User: The target is the archaeal DNA/RNA-binding protein Alba.

Target sequence: MTDTPIRNQQHNEKFKSETNEIFIGNKPFMKYVVASLMQLQKQENKEAVIKARGKFISRAVDIAEVTKKKLKETDNLELKEEIKIGTDSFKNTEGKDINVSTIDILLRKQ

Starting antibody Fv, with its heavy (HC) and light (LC) chains each numbered sequentially: VH: QVQLQESGPGLVKPSETLSLTCTVSGFSVSSIMLHWVRQAPGKGLEWLGVIITTGSTSYNTPFTSRLTISVDTSKNQFSLKLSSVTAADTAVYYCARLTFQYFAHWGQGTLVTVSS VL: EIVLTQSPDFQSVTPKEKVTITCRASQSVYGLQHWYQQKPDQSPKLLIKHASTLVSGIPSRFSGSGSGTDFTLTINSLEAEDAATYYCQQLLFYTSTFGQGTKLEIK

Backbone model:
Amino acid sequence: MTDTPIRNQQHNEKFKSETNEIFIGNKPFMKYVVASLMQLQKQENKEAVIKARGKFISRAVDIAEVTKKKLKETDNLELKEEIKIGTDSFKNTEGKDINVSTIDILLRKQ
Amino acid sequence: QVQLQESGPGLVKPSETLSLTCTVSGFSVSSIMLHWVRQAPGKGLEWLGVIITTGSTSYNTPFTSRLTISVDTSKNQFSLKLSSVTAADTAVYYCARLTFQYFAHWGQGTLVTVSS
Amino acid sequence: EIVLTQSPDFQSVTPKEKVTITCRASQSVYGLQHWYQQKPDQSPKLLIKHASTLVSGIPSRFSGSGSGTDFTLTINSLEAEDAATYYCQQLLFYTSTFGQGTKLEIK
């Protein structure tokens, strides 16, 4: 029924905007768009990385596209994107091997 | 350095059209998103509307029938027109440039008084 | 449509004390909320952008917190020059609203 991996809970609310990675999950769609925008507004950041697994991959694509459109419209900023796909493999609590597709969408300021 | 400067008549008669310009330096008006905000004497800030880089506009609901925001690329200016004014439209009018969902630059403001 | 309600409307404050001003949005604005200071006959001055980011040149006694619907501006050790009206703003993409303002006076 559930193919969701055992969540690695090492990253929690104590981790702040010190990383340019946005992990996509069940939170409101616009929260991820705003998080991406906040990372890209920092002068020291050249890029934001939108990361997702499994069922959240289509959501990550949508978030990336909306972020690009809004920054083009509000700031005339054209973002270059780079997409990396892959697979994560792990064992569930029953010892069964689980494979899940992954995506990294890099949105880079030029 | 981006600078915004509002200009227009300080006095407008009731029922006439208030017309202001916002002159932009440091950026092309075709590449920025501009908002208009006003403040009646002794009152709070009131958002009026926006024009985005495509030329599309969005207006605060009470103003949809009276407000026009436009752009003139040849003069590098934005314009605001507010028709059928009354004394309630007496205010300081500001233009403001949006960057990353905050107003990074404001003009100094220009007072418009609506009086006979 | 998003209404911002500030509290209090007015406060008279002793120098060096801590001041807290709150702003509640009628629906989530995520982190797209800002704080302004305005002194008489001046343009609004941005203090805090994106709920909690202090703008360059603003004294560190100012801080902002919150997300979603509930936001707070804090002044840690009020100075006489902080007498002003403070506005919260939401700017969710293409539209904006302001709170009604909070006027601070010095005793």
């Amino acid at each position: 029924m559930t193919d969701t991996p055992i969540r690695n809970q090492q990253h929690n609310e104590k981790f702040k905007s010190e990383t340019n990675e946005i992990f996509i999950g069940n939170k409101p769609f616009m929260k991820y768009v705003v998080a991406s925008l906040m990372q890209l507004q920092k002068q020291e950041n050249k890029e934001a990385v939108i990361k997702a697994r499994g069922k959240f991959i289509s959501r990550a694509v949508d978030i990336a596209e909306v972020t690009k459109k809004k920054l083009k419209e509000t700031d005339n900023l054209e973002l270059k994107e780079e997409i990396k796909i892959g697979t994560d493999s792990f064992k569930n609590t029953e010892g069964k091997d689980i494979n899940v597709s992954t995506i990294d969408i890099l949105l880079r300021k030029q | 350095q981006v600078q915004l400067q509002e200009s227009g008549p300080g006095l407008v008669k009731p029922s006439e059209t208030l017309s202001l310009t916002c002159t932009v330096s440091g950026f092309s008006v075709s590449s920025i998103m501009l908002h208009w905000v006003r403040q009646a004497p002794g009152k709070g800030l009131e958002w009026l509307g926006v024009i985005i880089t495509t030329g599309s506009t969005s207006y605060n609901t009470p103003f949809t029938s009276r407000l026009t925001i436009s752009v003139d690329t040849s003069k590098n200016q934005f314009s605001l027109k507010l028709s059928s004014v009354t004394a309630a439209d007496t205010a300081v009018y500001y233009c403001a440039r949006l960057t990353f969902q905050y107003f990074a630059h404001w003009g100094q403001g220009t007072l418009v008084t609506v009086s006979s | 449509e998003i209404v911002l309600t500030q509290s209090p409307d007015f406060q008279s404050v002793t120098p060096k004390e801590k001041v807290t001003i709150t702003c509640r949005a009628s629906q989530s604005v995520y982190g797209l909320q800002h704080w302004y200071q305005q002194k008489p006959d001046q343009s609004p001055k941005l203090l805090i952008k994106h709920a909690s980011t202090l703008v360059s040149g603003i004294p560190s006694r100012f801080s902002g917190s919150g997300s979603g619907t509930d936001f707070t501006l804090t002044i840690n050790s009020l100075e006489a020059e902080d007498a002003a009206t403070y506005y919260c703003q939401q700017l969710l993409f293409y539209t904006s609203t302001f709170g009604q303002g909070t006027k601070l006076e010095i005793k």

Reply: Every structure and binding effect discussed here is a computational prediction, not a measurement.

User: What does the first step, HC Gln101His + LC Lys49Gln, do?

Reply: HC Gln101 only grazes target Leu37 and Thr74, while LC Lys49, in the framework, hydrogen-bonds to target Gln41. Predicted affinity increases, and this becomes the parent sequence. HC His101 rests against target Gln41 and Leu71 and makes a backbone hydrogen bond to Asp75. LC Gln49 hardly reaches target Gln41, but LC His50 gains a hydrogen bond to it. These gains may outweigh contacts lost by HC Ser31, Thr53 and Leu98, though neither swap can be credited alone.

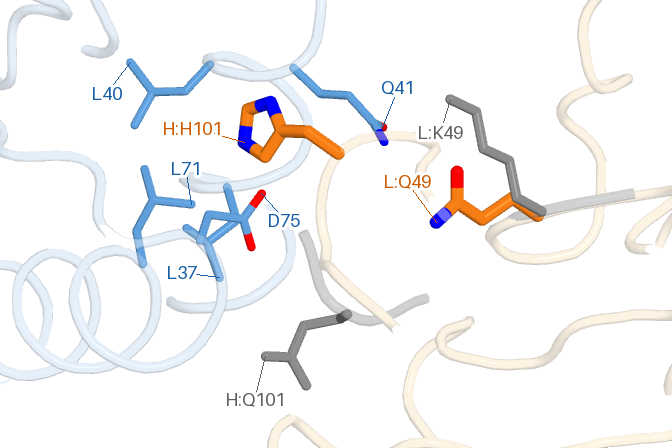
HC Gln101His + LC Lys49Gln near target Gln41, Leu71 and Asp75, with the old binder overlaid on the new pose, old side chains gray, new ones orange and target residues blue. Each close-up shows one of several predicted models, with close polar atoms joined by dashes; only those that persist from model to model count as bonds in the text.

User: What about LC Phe93Glu?

Reply: This CDR-L3 ring lies against target Met30, Leu37 and Lys70. With glutamate, predicted affinity is much lower, and no reliable binding mode emerges. A charged carboxylate probably suits this largely nonpolar patch poorly, even with a lysine nearby.

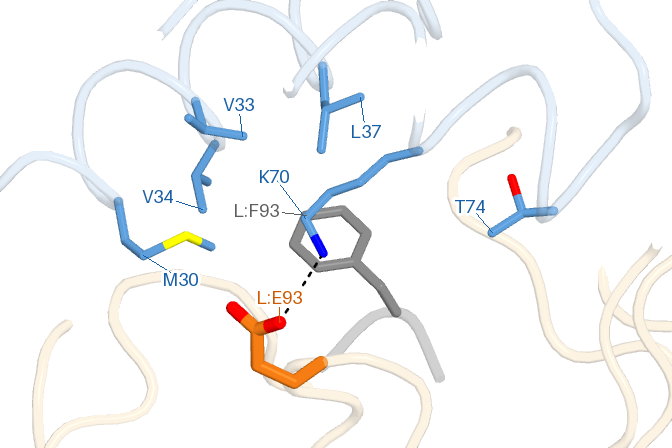
LC Phe93Glu beside target Met30, Leu37 and Lys70.

User: And LC His50Tyr + LC Phe93His?

Reply: LC His50, in CDR-L2, touches target Met38 and hydrogen-bonds to Gln41, while LC Phe93 covers target Met30, Leu37 and Lys70. Predicted affinity decreases sharply. The complex is too uncertain to read contacts from, so the extra bulk at LC 50 and the more polar ring at LC 93 both remain suspects.

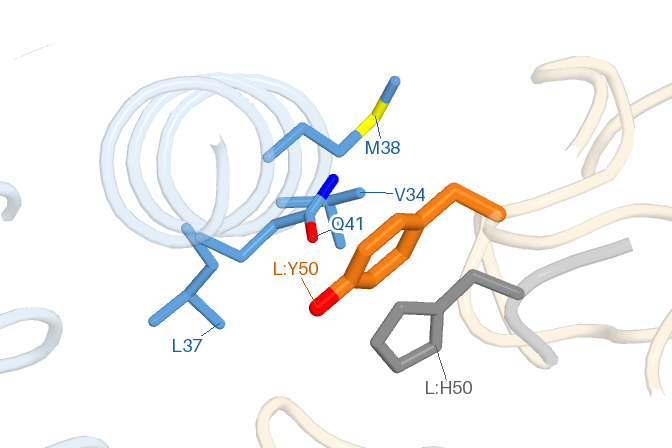
LC His50Tyr with target Met38 and Gln41.

User: How does LC His50Tyr + LC Tyr94Met fare?

Reply: LC His50 meets target Met38 and Gln41, and LC Tyr94, in CDR-L3, hydrogen-bonds to target Glu73 and leans on it and Thr74. The pair gives far lower predicted affinity. LC Tyr50 keeps both neighbours without the hydrogen bond, and LC Met94 merely brushes target Glu73. Losing these polar links may be the cost, despite added contact between HC His101 and target Asp75.

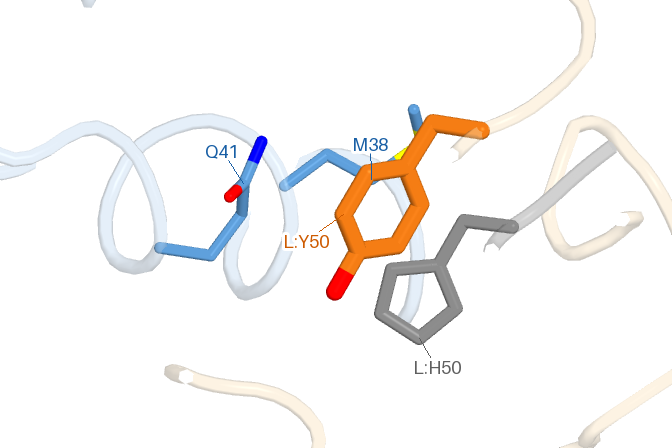
LC His50Tyr facing target Met38 and Gln41.

User: What follows from LC Tyr30Pro + LC Tyr94Phe?

Reply: LC Tyr30, in CDR-L1, covers target Met30, Lys31 and Val34, and LC Tyr94 bonds to target Glu73. There is a large decrease in predicted affinity, with no dependable pose. Proline removes a broad ring and may reshape the loop, while phenylalanine lacks tyrosine's hydrogen-bonding hydroxyl. Either could matter.

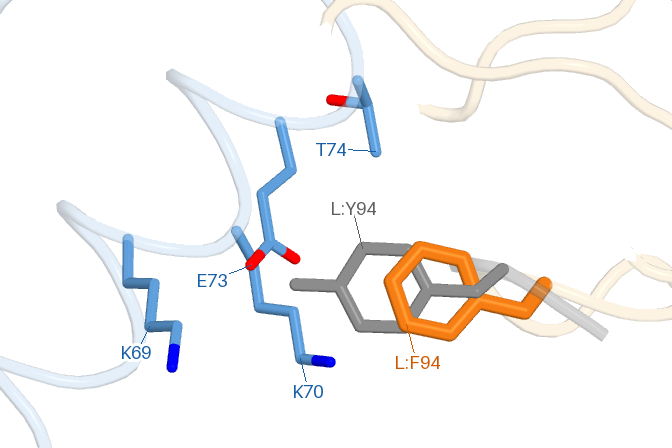
LC Tyr94Phe near target Lys70, Glu73 and Thr74.

User: And HC Thr99Lys + LC Tyr94Phe?

Reply: HC Thr99, in CDR-H3, touches target Asp75, and LC Tyr94 engages target Glu73 and Thr74. Predicted affinity is again much lower, and the binder's placement is unresolved. The missing hydroxyl is common to this step and the previous one, but both include another swap, so its share is unknown.

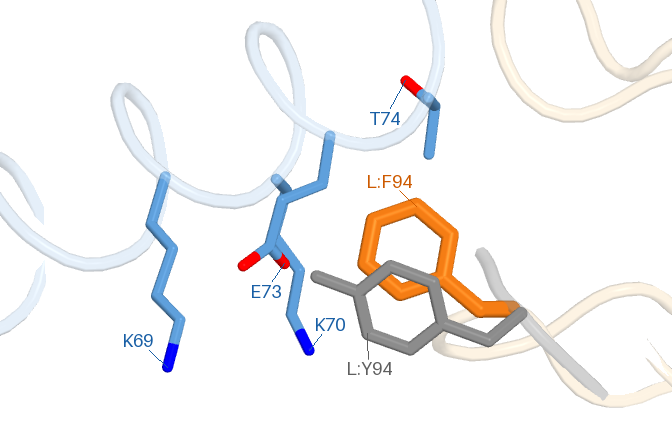
LC Tyr94Phe, overlaid on the parent pose, by target Glu73 and Thr74.

User: What happens with HC Met33Lys + HC Phe100His?

Reply: HC Met33, in CDR-H1, sits against target Thr74. HC Phe100, in CDR-H3, contacts target Leu37 and Met38 and has a backbone hydrogen bond to Asp75. Predicted affinity decreases steeply, leaving no trustworthy structure. Both swaps put polar groups in place of hydrophobic ones, and these are plausibly harder to bury.

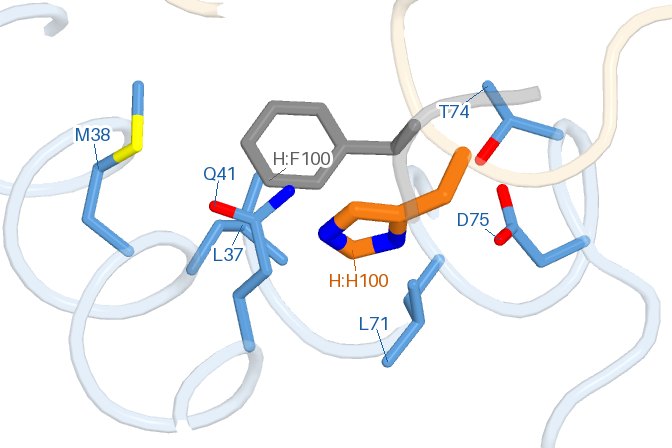
HC Phe100His, overlaid on the parent pose, among target Leu37, Met38 and Asp75.

User: How about HC His101Gln + LC Tyr30Trp?

Reply: HC His101 engages target Gln41, Leu71 and Asp75, and LC Tyr30 lies on target Met30, Lys31 and Val34. Predicted affinity comes out far lower. No clear pose is available to explain why: tryptophan may be too bulky, or the histidine's packing may be missed.

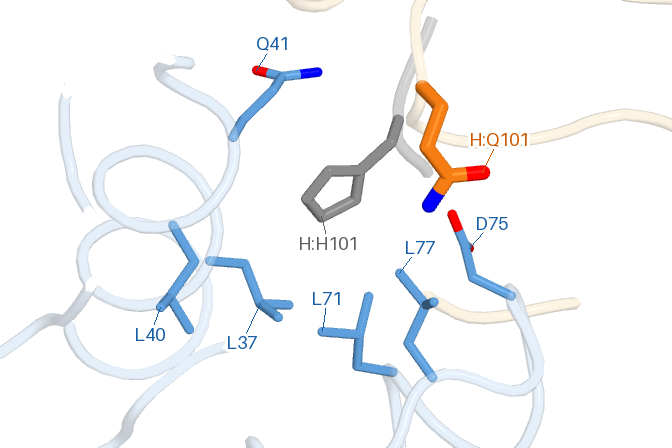
HC His101Gln, overlaid on the parent pose, near target Gln41, Leu71 and Asp75.

User: What does HC His101Ala + LC Phe93Tyr give?

Reply: The histidine ring meets target Gln41 and Leu71, and the phenylalanine meets target Met30, Leu37 and Lys70. Replacing both greatly decreases predicted affinity, and the new contacts are uncertain. Alanine may leave a gap, while tyrosine brings a hydroxyl to a greasy surface.

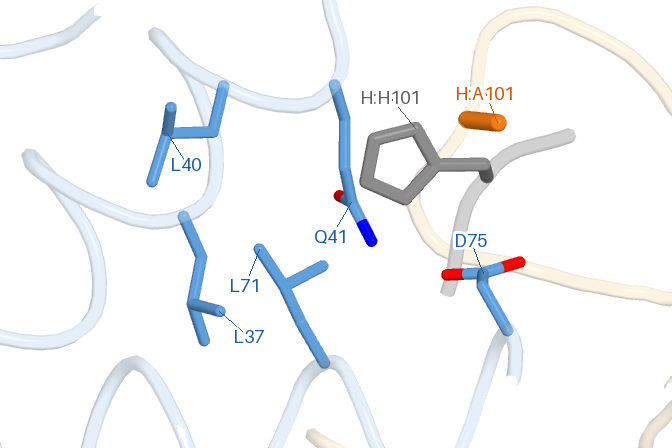
HC His101Ala with target Gln41, Leu71 and Asp75.

User: And LC Phe93Tyr by itself?

Reply: This adds only a hydroxyl to the ring touching target Met30, Leu37 and Lys70. Predicted affinity is much lower. Of those partners, tyrosine keeps just Met30. HC Phe100 also loses its backbone bond to target Asp75, although HC Thr53 gains bonds to target Glu73. The patch seems unable to accommodate the hydroxyl without the interface shifting.

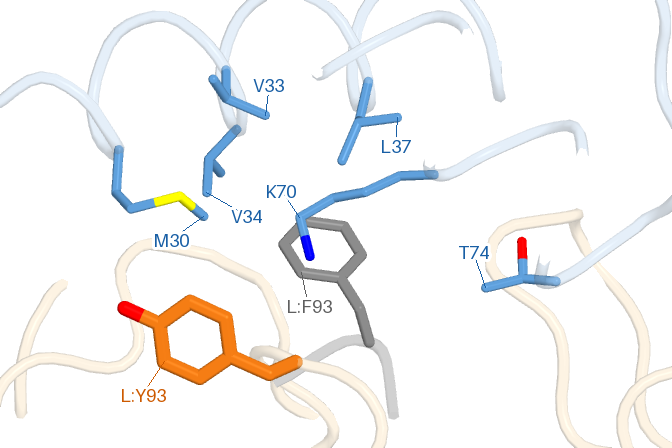
LC Phe93Tyr against target Met30, Leu37 and Lys70.

User: What about HC Met33Ala?

Reply: The methionine rests on target Thr74. With alanine, predicted affinity is higher, and the swap joins the parent sequence. HC Ala33 still touches target Thr74, and their backbones now share a hydrogen bond. HC Thr53, in CDR-H2, also gains bonds to the backbone of target Lys72 and Glu73. The smaller side chain probably lets these loops settle closer to the end of the target helix.

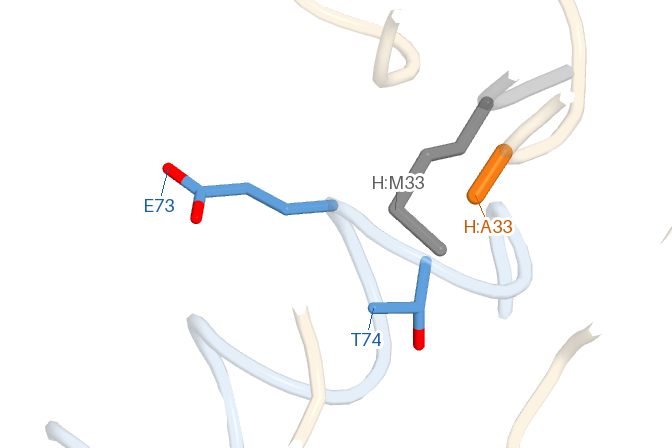
HC Met33Ala beside target Glu73 and Thr74.

User: How does HC Ser31Asn + HC Phe100Gln compare with that parent?

Reply: HC Ser31, in CDR-H1, touches target Asn76, and HC Phe100 engages target Leu37, Met38 and Asp75. Predicted affinity decreases by a wide margin. HC Asn31 adds a hydrogen bond to target Asn76, but HC Gln100 only skims target Gln41, and HC His101 loses its backbone bond to target Asp75. The new bond apparently cannot make up for a looser CDR-H3.

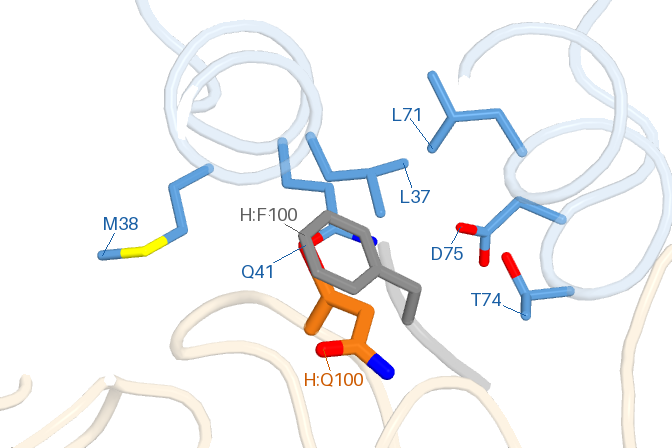
HC Phe100Gln near target Leu37, Met38 and Gln41.

User: And HC Ile32His + LC Tyr94Gln?

Reply: HC Ile32 has faint contact with target Thr74 and Asp75. LC Tyr94 lies along target Lys70, Glu73 and Thr74, hydrogen-bonding to Glu73. Predicted affinity is lower. HC His32 sits more firmly on target Asp75, but LC Gln94 scarcely reaches the helix, and LC Gln49 loses a bond it makes to target Gln41 in this parent. Giving up the tyrosine's contacts likely outweighs the gains.

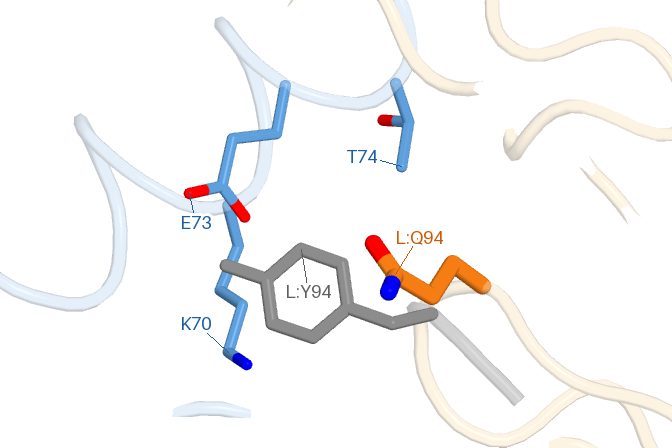
LC Tyr94Gln alongside target Lys70, Glu73 and Thr74.

User: What does LC Phe93Leu do?

Reply: Phenylalanine still spans target Met30, Leu37 and Lys70. Leucine decreases predicted affinity. It retains target Met30 and Lys70 but misses Leu37, and the bond from LC Gln49 to target Gln41 disappears. Being hydrophobic seems insufficient here without the ring's reach.

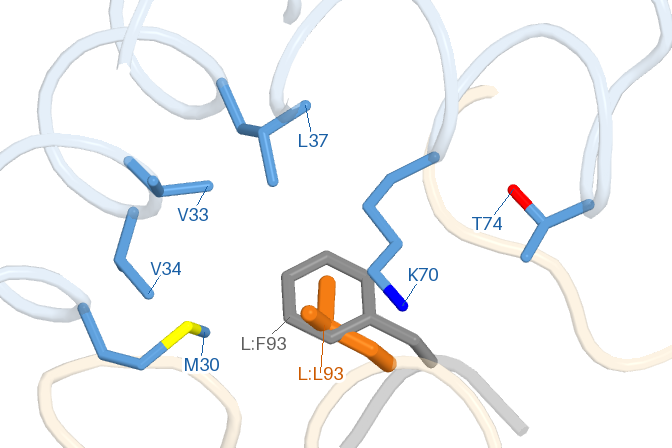
LC Phe93Leu among target Met30, Leu37 and Lys70.

User: How about HC Thr54Lys + HC Tyr102Ser?

Reply: HC Thr54, in CDR-H2, contacts target Glu73, and HC Tyr102, in CDR-H3, contacts target Asp75. Predicted affinity is far lower, with no credible docked arrangement. Lysine might crowd the site despite its complementary charge, or serine might leave CDR-H3 poorly supported.

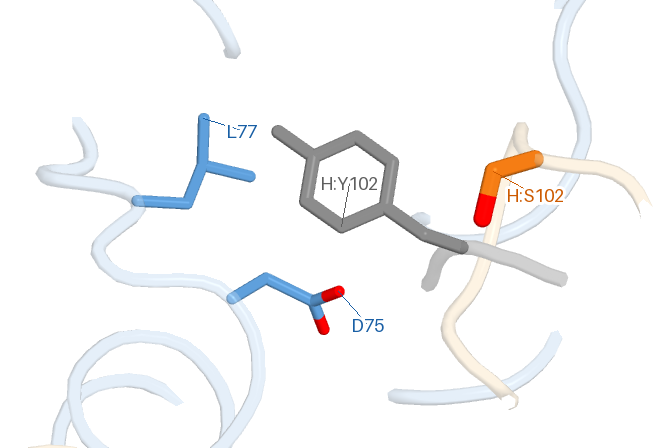
HC Tyr102Ser by target Asp75 and Leu77.

User: And LC Tyr30Ile + LC Phe93Glu?

Reply: Both rings touch target Met30, with the tyrosine extending to Lys31 and Val34 and the phenylalanine to Leu37 and Lys70. Predicted affinity decreases greatly, and the binder cannot be placed with confidence. The glutamate was very costly alone in an earlier parent, so this says little about isoleucine.

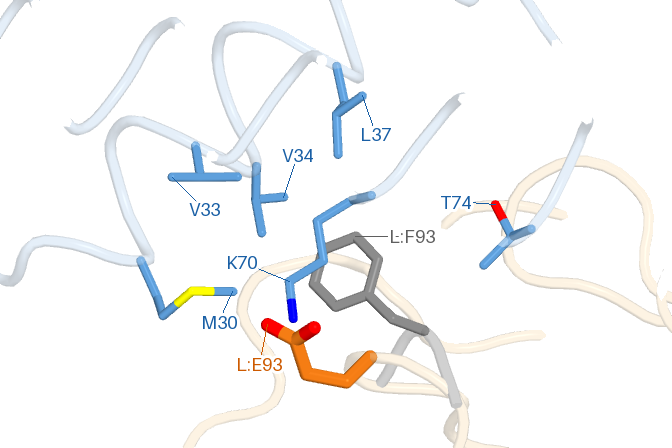
LC Phe93Glu, overlaid on the parent pose, with target Met30, Leu37 and Lys70.

User: What happens with HC Leu98Asn + HC His101Gln?

Reply: HC Leu98, in CDR-H3, has no consistent target contact, while HC His101 now touches target Gln41, Asp75, Leu77 and Lys109. Predicted affinity increases, and both swaps enter the parent sequence. HC Asn98 hydrogen-bonds to target Asp75 and the backbone of Thr74, and HC Gln101 also bonds to target Thr74. HC Phe100 gains packing against target Asp75 and Leu77, while HC Thr99 lets go of that aspartate. The amides seem to form a polar network at the helix end, though their separate contributions are unknown.

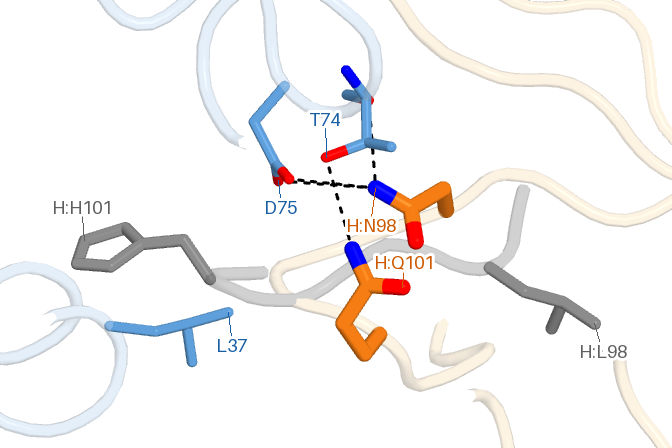
HC Leu98Asn + HC His101Gln near target Leu37, Thr74 and Asp75, with the old binder overlaid on the new pose.

User: What about HC Asn98His + LC Tyr30Met?

Reply: HC Asn98 bonds to target Thr74 and Asp75, and LC Tyr30 covers target Met30, Lys31 and Val34. This variant has lower predicted affinity. LC Met30 keeps the same partners, and HC His98 still bonds to target Asp75, but both it and HC Gln101 lack hydrogen bonds to target Thr74. A weakened polar network is a plausible cause, although the methionine may contribute.

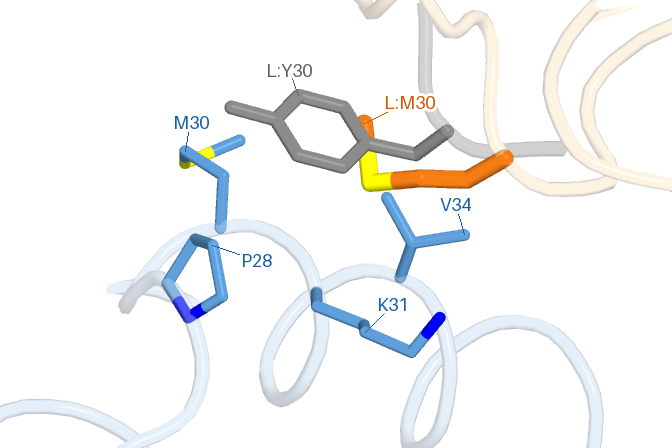
LC Tyr30Met next to target Met30, Lys31 and Val34.

User: Which design ranks best overall?

Reply: It carries HC Met33Ala + HC Leu98Asn + LC Lys49Gln, with HC 101 back at its starting glutamine. Its predicted affinity is much higher than the starting design's, and its interface is modelled with confidence.

Final sequence: VH: QVQLQESGPGLVKPSETLSLTCTVSGFSVSSIALHWVRQAPGKGLEWLGVIITTGSTSYNTPFTSRLTISVDTSKNQFSLKLSSVTAADTAVYYCARNTFQYFAHWGQGTLVTVSS VL: EIVLTQSPDFQSVTPKEKVTITCRASQSVYGLQHWYQQKPDQSPKLLIQHASTLVSGIPSRFSGSGSGTDFTLTINSLEAEDAATYYCQQLLFYTSTFGQGTKLEIK

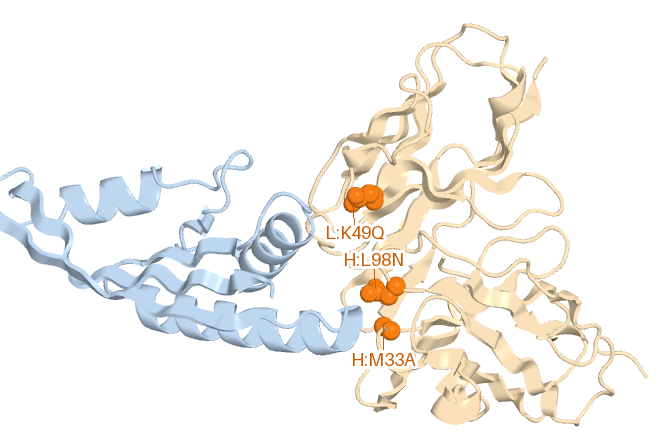
The whole final complex, with Alba pale blue, the binder pale orange and side chains that differ from the start as orange spheres.

User: So what does this target want from a binder?

Reply: On the helical face around target Met30, Val34 and Leu37, the predictions favor aromatic packing. The clearest preference is phenylalanine at LC 93, where glutamate, tyrosine and leucine each lower predicted affinity. They also favor keeping LC Tyr30, LC His50 and HC Phe100, though that evidence comes from paired swaps.

Around target Lys72 to Asp75, they favor a close, hydrogen-bonded fit: a small alanine at HC 33, HC Thr53 against the target backbone, HC Asn98 together with HC Gln101, and LC Tyr94 reaching target Glu73. They argue against adding polarity at LC 93 or HC 100, putting a long side chain at HC 33, or giving up the hydrogen bonds to target Glu73 and Thr74.